# Substitutions in a minibinder against glycine cleavage system H protein

The target is bacterial glycine cleavage system H protein.

Target sequence: MKFSNTHEWVEDQNGTAIVGITNFGRMHLGDIINIKLPNKGTKVKANEEVAVIESNKAAVDAHSPISGDIIDVNEELNKNIDLINTSPEEKGWLFKVKMNNLEELNSLMSLEEYEKKVSK

Starting binder sequence: SPFEDYLRIYIDEDEGNFSLYWDKRFPKKLNDEERLRMYKRRLRALKKARDEYDDPKIREYLERRIEYTEEVIEELEEKLEEEEEEEEEQ

Folding the sequences together gives this model.
Amino acid sequence: MKFSNTHEWVEDQNGTAIVGITNFGRMHLGDIINIKLPNKGTKVKANEEVAVIESNKAAVDAHSPISGDIIDVNEELNKNIDLINTSPEEKGWLFKVKMNNLEELNSLMSLEEYEKKVSK
Amino acid sequence: SPFEDYLRIYIDEDEGNFSLYWDKRFPKKLNDEERLRMYKRRLRALKKARDEYDDPKIREYLERRIEYTEEVIEELEEKLEEEEEEEEEQ
């Protein structure tokens, strides 16, 4: 699992990146009440704003840490938004990107690096 | 308690990324009509803020928040319209 400066996690599954928000990022937003996911087929660049995450007190962009094509989105979040609040790093994944530049993974943080950055 | 006409927005920046905060939290239990009214109040506040800022990065950020809010409003309006049609057919 790799991590961005904007609190997204990335899991590489055979050239497909699964992307979500970290538990640290979720905790700072408060209770997430709504989300707007990207459309399948959208082409994205690393660090591009691709989704909206709204909590009871805040709204932020979620970014794609990786360039490629959006090939899947987590439609269960439209039915059960609490998956993000209870399982942000597993069941609360946001979208999947078919990566077109695998080297971008090397510029993301490891868990250890990320934990040092956010240490609270 | 009523949602008054006054709704404040605070915008924070961290490493080139913007976060928008409302001065009042979304109440926990709102039905769809109450949610729609809340989003419409937020939309007015967002549009006012967009017109007040000169920084193009902040204006672009606010445009993304406006677009999101308009989409939520449209979805809620469609949902409420469908519910009305179903009730009339019964």
């Amino acid at each position: 699992m790799k991590f961005s400066n904007t609190h997204e996690w990335v899991e590489d599954q055979n050239g497909t990146a699964i992307v979500g928000i970290t538990n640290f990022g979720r905790m700072h937003l408060g209770d997430i009440i709504n989300i707007k996911l990207p459309n399948k087929g959208t082409k994205v660049k690393a660090n591009e704003e691709v989704a909206v995450i709204e909590s009871n007190k805040a709204a932020v962009d979620a970014h794609s840490p990786i360039s490629g094509d959006i090939i899947d989105v987590n439609e269960e979040l439209n039915k059960n938004i609490d998956l993000i609040n209870t399982s942000p790093e597993e069941k609360g994944w946001l979208f999947k990107v078919k990566m077109n530049n695998l080297e971008e993974l090397n510029s993301l943080m490891s868990l250890e690096e990320y934990e040092k950055k956010v240490s609270k | 308690s009523p949602f008054e006409d006054y709704l404040r927005i605070y915008i924070d920046e961290d490493e080139g990324n913007f976060s928008l905060y409302w001065d009042k939290r979304f109440p926990k239990k709102l039905n769809d009509e109450e949610r729609l009214r809340m989003y419409k109040r937020r939309l007015r506040a967002l549009k006012k803020a967009r017109d007040e800022y000169d920084d193009p990065k902040i204006r672009e950020y606010l445009e993304r928040r406006i677009e999101y809010t308009e989409e939520v409003i449209e979805e809620l309006e469609e949902k409420l319209e469908e519910e009305e049609e179903e009730e009339e057919e019964q």

All structures and binding effects reported here are computed, and none are measured.

## Step 1: Tyr21→Pro + Tyr39→Trp

In the starting binder, the initial template, Tyr21 lies in the second strand against target Ala58, and Tyr39 in the first helix hydrogen-bonds to target Glu54. With these substitutions, the target is predicted to find the binder a much looser partner, and the template stands. No reliable binding pose emerges. Proline may distort the strand, or tryptophan may fit poorly beside Glu54.

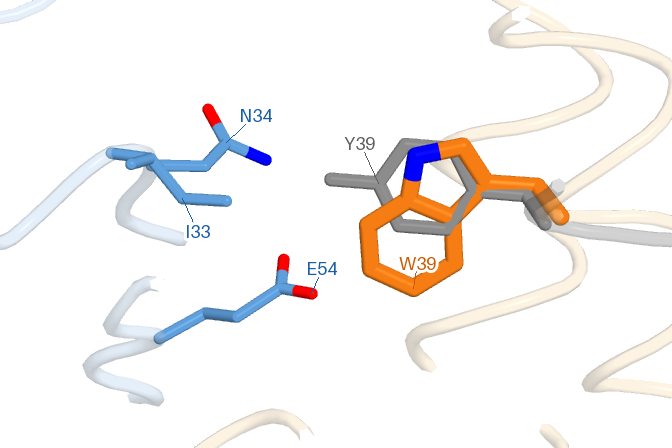
Tyr39→Trp, overlaid on the earlier pose near target Ile33, Asn34 and Glu54, with the old side chain gray, the new one orange and target residues blue. Throughout, dashed lines are the polar contacts of just the one model drawn; the text follows the consensus of the predictions, so the two can differ.

## Step 2: Lys24→Leu + Glu75→Gln

Loop residue Lys24 grazes target Asn56, while Glu75 in the second helix has no lasting target contact. The pair neither helps nor hurts predicted binding and is not adopted. Neither new residue engages the target steadily, which suggests that both positions are peripheral.

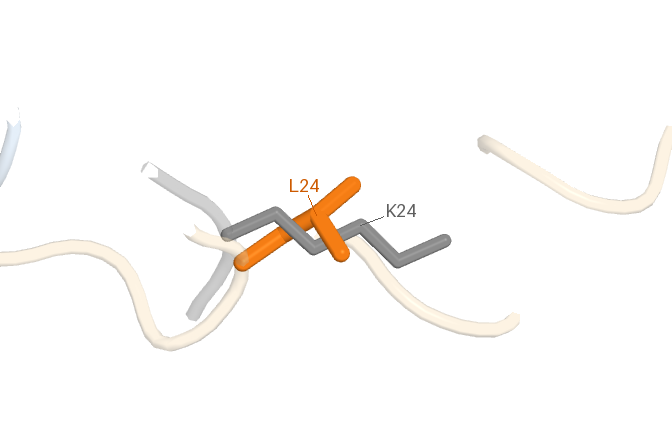
Lys24→Leu, with no target residue near enough to draw.

## Step 3: Phe26→Val + Arg64→Glu + Arg65→Asn + Glu71→Tyr

Loop residue Phe26 rests on target Ile33 and Asn56. The other three form salt bridges from the second helix: Arg64 to target Glu49 and Asp61, Arg65 to Asp61, and Glu71 to Lys36. Once these substitutions are introduced, the modelled interaction weakens sharply, and they are discarded. The binder has no dependable pose, plausibly because several charge pairs disappear and Glu64 would face two acids.

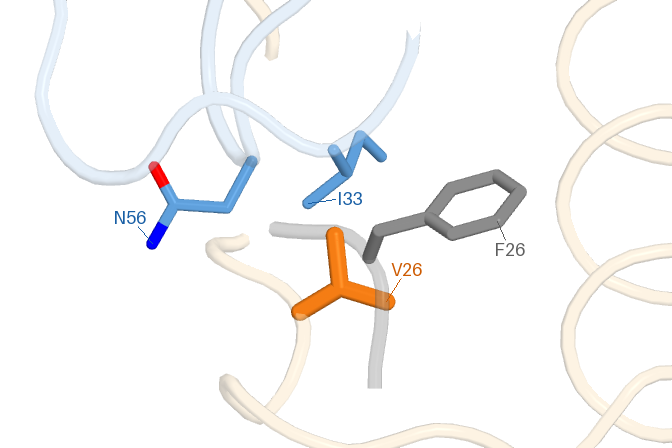
Phe26→Val beside target Ile33 and Asn56.

## Step 4: Leu20→Ile + Tyr39→Arg

Leu20 pairs its strand backbone with target Ala59, and Tyr39 hydrogen-bonds to target Glu54. Predicted binding improves, and this variant becomes the template. Ile20 keeps the backbone bond and also packs against Ala59, while Arg39 forms a salt bridge with Glu54. Either the charge pairing or isoleucine's preference for strands could account for the gain.

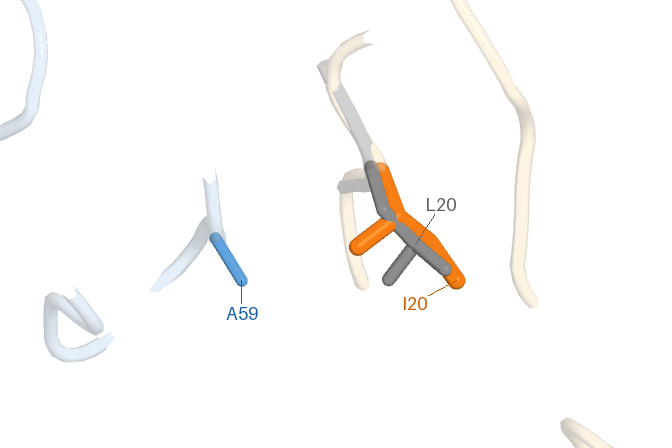
Leu20→Ile beside target Ala59.

## Step 5: Ile20→Leu + Arg64→Asn + Tyr68→Leu + Glu71→Asp

Ile20 contacts target Ala59, Arg64 bridges target Glu49 and Asp61, and Glu71 pairs with target Lys36. Tyr68, in the second helix, covers target Lys36, Val52 and Glu54 and hydrogen-bonds to Asn34 and Glu54. The variant is expected to be a far looser partner and is dropped. No pose is predicted with confidence, perhaps because a broad ring and a bridging charge are lost together.

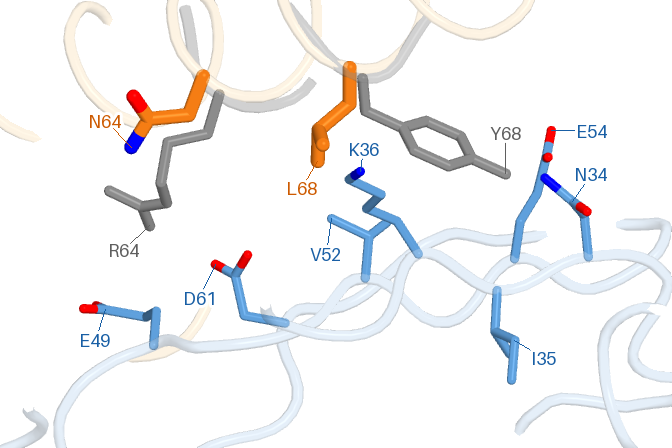
Tyr68→Leu and Arg64→Asn, overlaid on the earlier pose near target Lys36, Glu49, Val52, Glu54 and Asp61.

## Step 6: Phe18→Leu + Arg39→Tyr + Arg65→Ala + Leu80→Ile

Phe18 brushes target Val60, Arg39 pairs with target Glu54, and Arg65 contacts target Val52 and Asp61. Leu80 has no steady partner on the target. This set severely hurts predicted binding, so the template is retained. The model finds no convincing pose. Loss of the Arg39 salt bridge may contribute, but the starting binder docks with tyrosine there, so that is unlikely to be the whole cause.

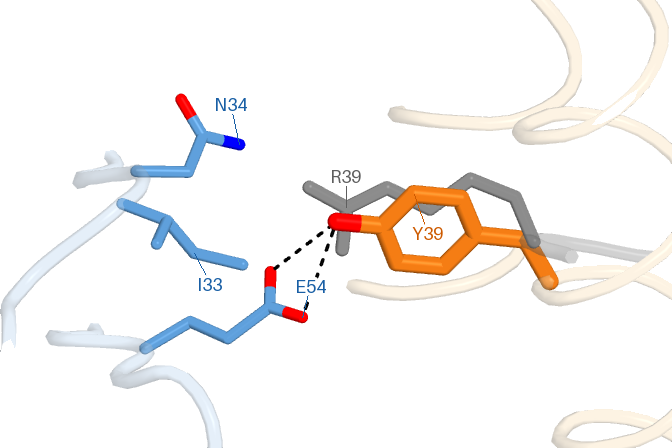
Arg39→Tyr near target Ile33, Asn34 and Glu54.

## Step 7: Ile20→Trp + Trp22→Glu + Phe26→Thr

Ile20 and Trp22 make backbone hydrogen bonds to target Ala59 and Lys57, respectively, and Phe26 sits on target Ile33 and Asn56. With the three substitutions, the computed interaction weakens, and they are not kept. Trp20 only skims target His28 and Val60, Glu22 still leans on Lys57, and Thr26 disengages. Both strand hydrogen bonds vanish, suggesting that the pairing with the target is disrupted.

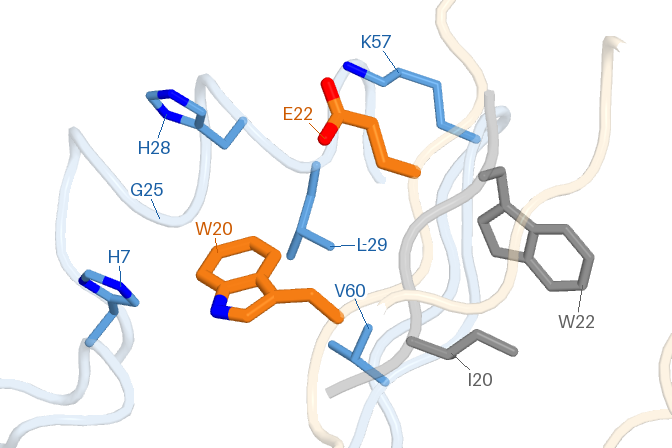
Ile20→Trp and Trp22→Glu, with the old binder overlaid on the new pose, near target His28, Lys57 and Val60.

## Step 8: Trp22→Phe + Arg25→Glu + Tyr68→Phe + Thr69→Tyr

Trp22 and loop residue Arg25 both touch target Lys57, with Arg25 bringing a like charge close to it. Tyr68 covers target Lys36, Val52 and Glu54, whereas Thr69 makes no stable contact. Binding is predicted to improve, and all four substitutions enter the template.

Phe22 keeps the backbone bond to Lys57 and packs on target Ala58, and Glu25 hydrogen-bonds to target Asn56. Phe68 preserves the packing without the hydroxyl, while Tyr69 hydrogen-bonds to Glu54 and reaches target Ala59. The added aromatic contact and reduced repulsion are plausible contributors, though neither is isolated.

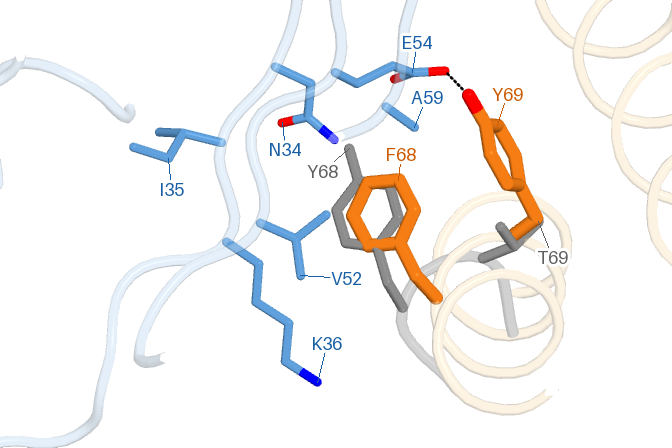
Tyr68→Phe and Thr69→Tyr near target Lys36, Val52, Glu54 and Ala59.

## Step 9: Phe22→Tyr + Phe26→Leu + Arg35→Lys + Arg42→Leu

Phe22 contacts target Lys57 and Ala58, and Phe26 contacts target Ile33 and Asn56. In the first helix, Arg35 has no steady target contact, while Arg42 pairs with target Glu54 and hydrogen-bonds to the Ser55 and Asn56 backbone. The model rates this variant a much looser partner, and it is set aside. Tyr22 shifts its packing to Lys57, Leu26 loses Ile33, and Leu42 engages nothing. Leucine cannot reproduce the polar network of Arg42, a likely part of the loss.

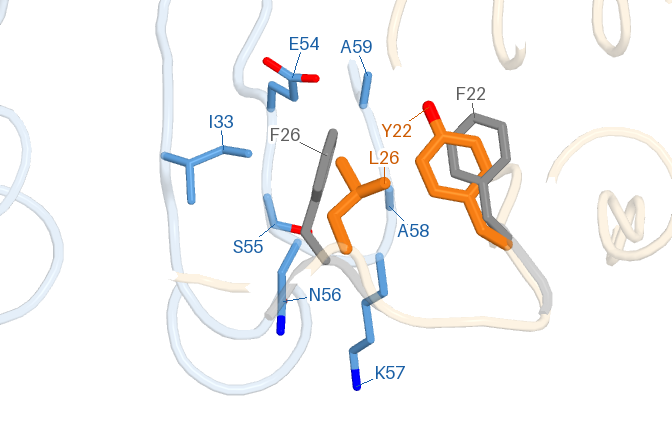
Phe22→Tyr and Phe26→Leu near target Ile33, Asn56, Lys57 and Ala58.

## Step 10: Phe26→Arg + Lys28→Trp + Tyr61→Arg

Phe26 lies on target Ile33 and Asn56, Lys28 grazes target Asp31, and Tyr61 in the second helix hydrogen-bonds to the target's Ala59 backbone. Predicted binding suffers greatly, leaving the template unchanged. Arg61 gains a salt bridge to target Glu49, but Arg26 only brushes Asn56 and Trp28 finds no partner. A charged side chain is probably a poor match for hydrophobic Ile33.

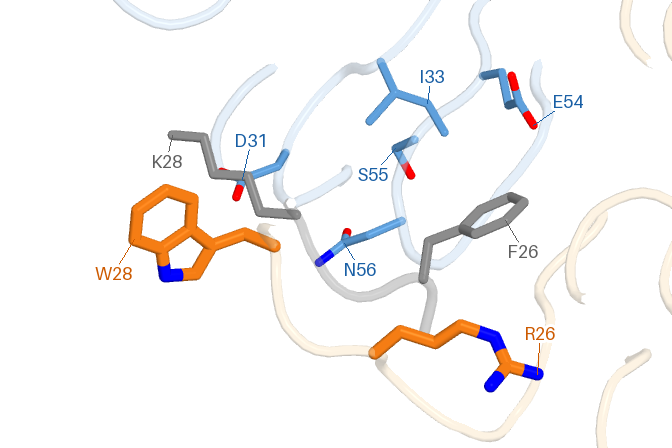
Phe26→Arg and Lys28→Trp near target Asp31, Ile33 and Asn56.

## Step 11: Asn17→Ser + Glu25→Thr + Phe26→His + Arg64→Ser

Asn17 contacts target Thr6 and His63, Glu25 target Asn56 and Lys57, Phe26 target Ile33 and Asn56, and Arg64 target Glu49 and Asp61. Once all four are replaced, the modelled interaction weakens markedly, and the variant is rejected. His26 bonds to Asn56 but misses Ile33, Ser17 and Thr25 make only glancing contacts, and Ser64 makes none that last. The smaller side chains seem to thin the interface in several places.

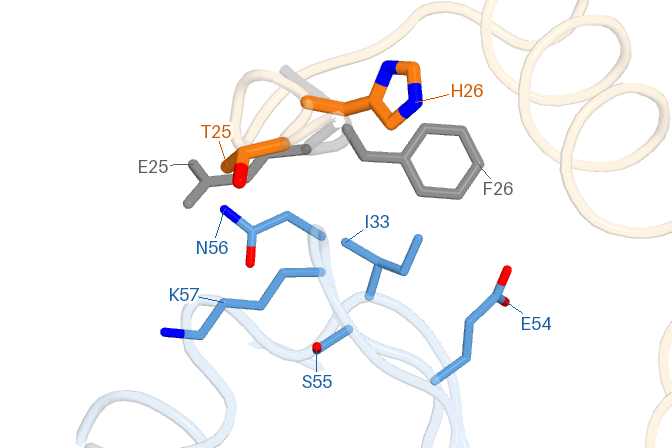
Phe26→His and Glu25→Thr near target Ile33, Asn56 and Lys57.

## Step 12: Glu15→Arg + Phe26→Leu + Lys28→Glu

Loop residues Glu15 and Lys28 lightly touch target Asn5 and Asp31, respectively, while Phe26 packs on target Ile33 and Asn56. Predicted binding falls below that of the template, which stays. Arg15 hydrogen-bonds to target His7, but Leu26 again loses Ile33, and Glu28 places a negative charge near Asp31. Lost packing and repulsion may outweigh the new bond.

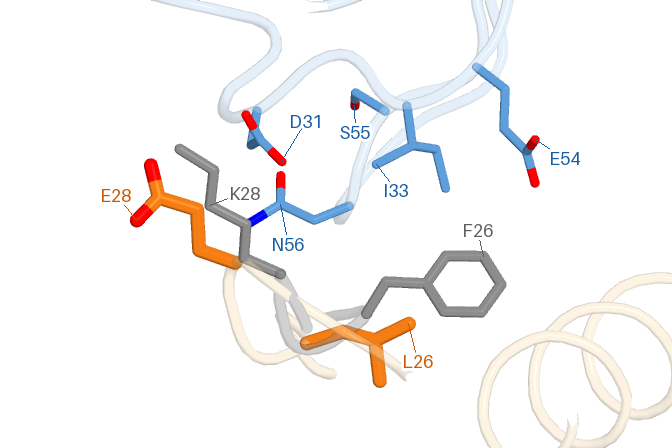
Phe26→Leu and Lys28→Glu near target Asp31, Ile33 and Asn56.

## Step 13: Glu25→Pro + Tyr61→Ala + Arg65→Ala

Glu25 contacts target Asn56 and Lys57, and Tyr61 bonds to the target's Ala59 backbone. Arg65 packs on target Val52 and Ala59 and pairs with Asp61. The target is predicted to find this variant a tighter partner, and it becomes the template.

Pro25 rests on Lys57, while the alanines contribute almost no contact. Elsewhere, binder Glu15 pairs with target Lys117, and Phe22 gains the packing on Ala59 that Tyr69 loses. The contacts do not clearly explain the improvement; proline may stiffen the loop, and the alanines may let the binder settle differently.

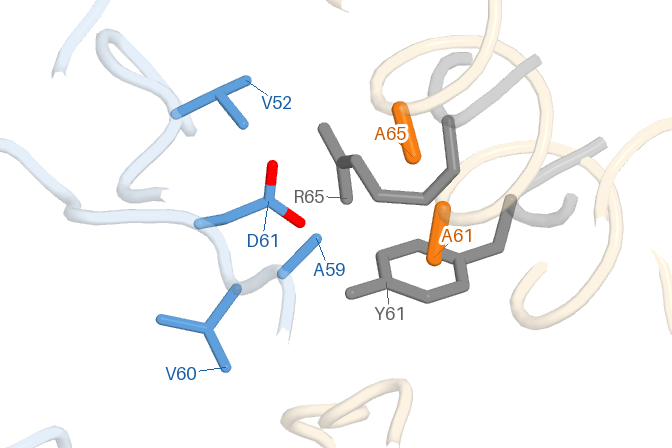
Arg65→Ala and Tyr61→Ala near target Val52, Ala59, Val60 and Asp61.

## Step 14: Tyr69→Asn + Glu71→Gln

Tyr69 packs on and hydrogen-bonds to target Glu54, and Glu71 pairs with target Lys36. The two substitutions badly hurt computed binding and are not carried forward. Asn69 and Gln71 keep only marginal contact with those partners, probably because asparagine lacks the reach and glutamine the charge.

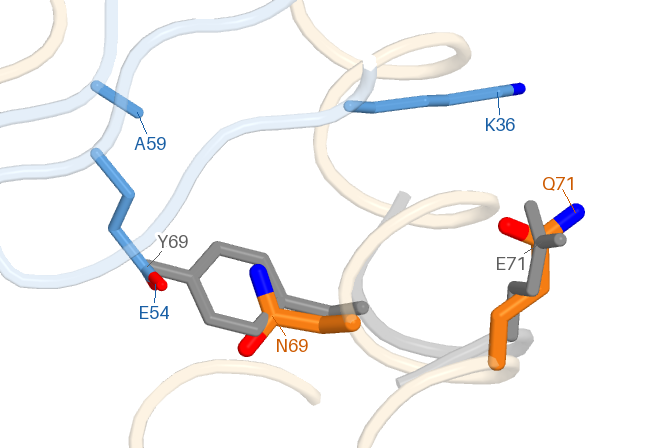
Tyr69→Asn and Glu71→Gln near target Lys36, Glu54 and Ala59.

## Step 15: Asp12→Glu + Phe26→Ile

Asp12, in the first strand, has no steady target contact, and Phe26 touches target Ile33 and Asn56. The predicted interaction persists essentially unaltered, and the template is kept. Glu12 stays uninvolved, while Ile26 retains both the Ile33 packing and the backbone bond to Asn56. An aromatic ring therefore appears dispensable here if those contacts survive.

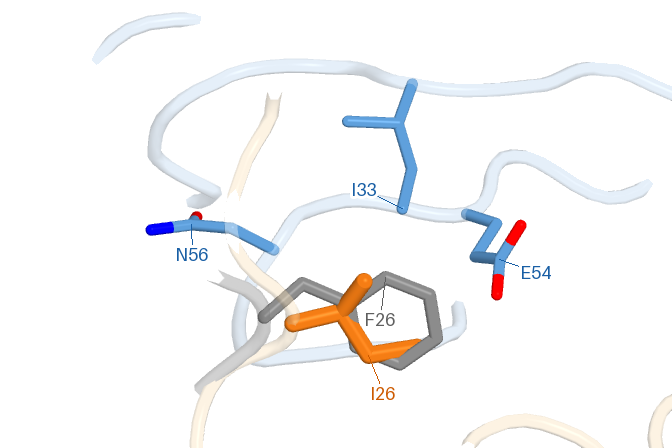
Phe26→Ile near target Ile33, Glu54 and Asn56.

## Step 16: Glu15→Arg + Lys24→Arg + Phe68→His

Glu15 packs on target Asn5 and pairs with target Lys117, Lys24 grazes target Asn56, and Phe68 spans target Asn34, Lys36, Val52 and Glu54. Binding is predicted to weaken, so the template stands. Arg15 brings a like charge to Lys117, and Arg24 remains marginal. His68 hydrogen-bonds to Glu54 but gives up Asn34 and Lys36, while binder Arg42 loses its bridge to Glu54. Repulsion and narrower packing are both plausible causes.

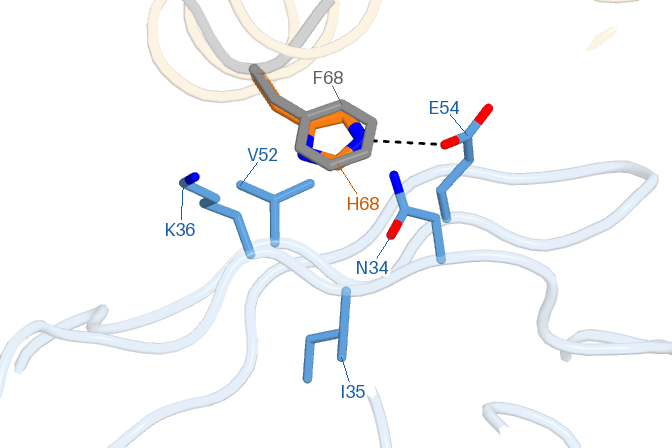
Phe68→His near target Asn34, Lys36, Val52 and Glu54.

## Step 17: Ile20→Tyr + Phe26→Ile + Phe68→Leu + Glu71→Asp

Ile20 bonds to the target's Ala59 backbone, Phe26 touches target Ile33 and Asn56, Phe68 spans target Asn34, Lys36, Val52 and Glu54, and Glu71 pairs with Lys36. This combination is expected to make a much looser partner and is not adopted. The backbone bonds and salt bridge survive, but Ile26 now misses Ile33, Leu68 trades Asn34 for target Ile35, and binder Phe22 leaves Ala59. These modest shifts do not fully explain so large a drop.

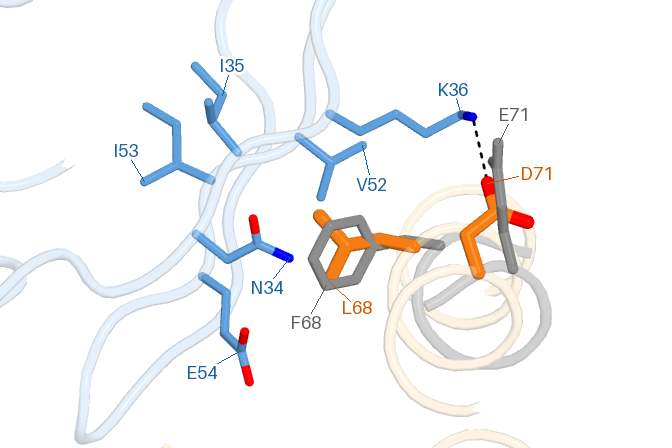
Phe68→Leu and Glu71→Asp near target Asn34, Ile35, Lys36, Val52 and Glu54.

## The resulting design

The best design is the step 13 template, which has a confidently modelled interface and is predicted to bind far better than the start. It carries Leu20→Ile + Trp22→Phe + Arg25→Pro + Tyr39→Arg + Tyr61→Ala + Arg65→Ala + Tyr68→Phe + Thr69→Tyr.

Final binder sequence: SPFEDYLRIYIDEDEGNFSIYFDKPFPKKLNDEERLRMRKRRLRALKKARDEYDDPKIREALERAIEFYEEVIEELEEKLEEEEEEEEEQ

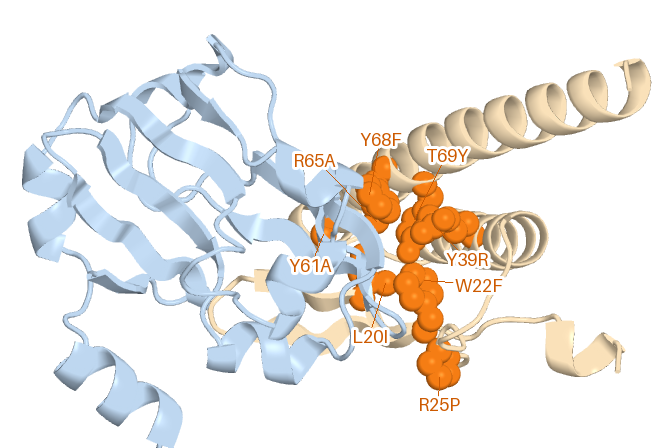
The final complex, with the target pale blue, the binder pale orange and side chains that differ from the start as orange spheres.

## What the predictions favor on this target

The predictions favor a binder strand that pairs with target Lys57 and Ala59, using Ile20, Tyr21 and Phe22. In the following loop, Pro25 rests on target Lys57, and position 26 does best with a hydrophobic side chain that reaches target Ile33: phenylalanine or, less dependably, isoleucine.

Target Glu54 is the polar hub, held by binder Arg39, Arg42 and Tyr69, with Phe68 covering it and the adjacent Asn34, Lys36 and Val52. Complementary charges flank this core: binder Arg64 faces target Glu49 and Asp61, Glu71 faces target Lys36, and Glu15 faces target Lys117. Alanine suffices at binder positions 61 and 65 in the final design.

The predictions disfavor proline or bulky aromatics at strand positions 21 and 20, respectively, polar residues at 26, smaller side chains at 42, 64, 68 or 69, changes to Glu71, and like charges facing target Asp31 or Lys117. Because every step combines substitutions, these preferences are inferences rather than isolated effects.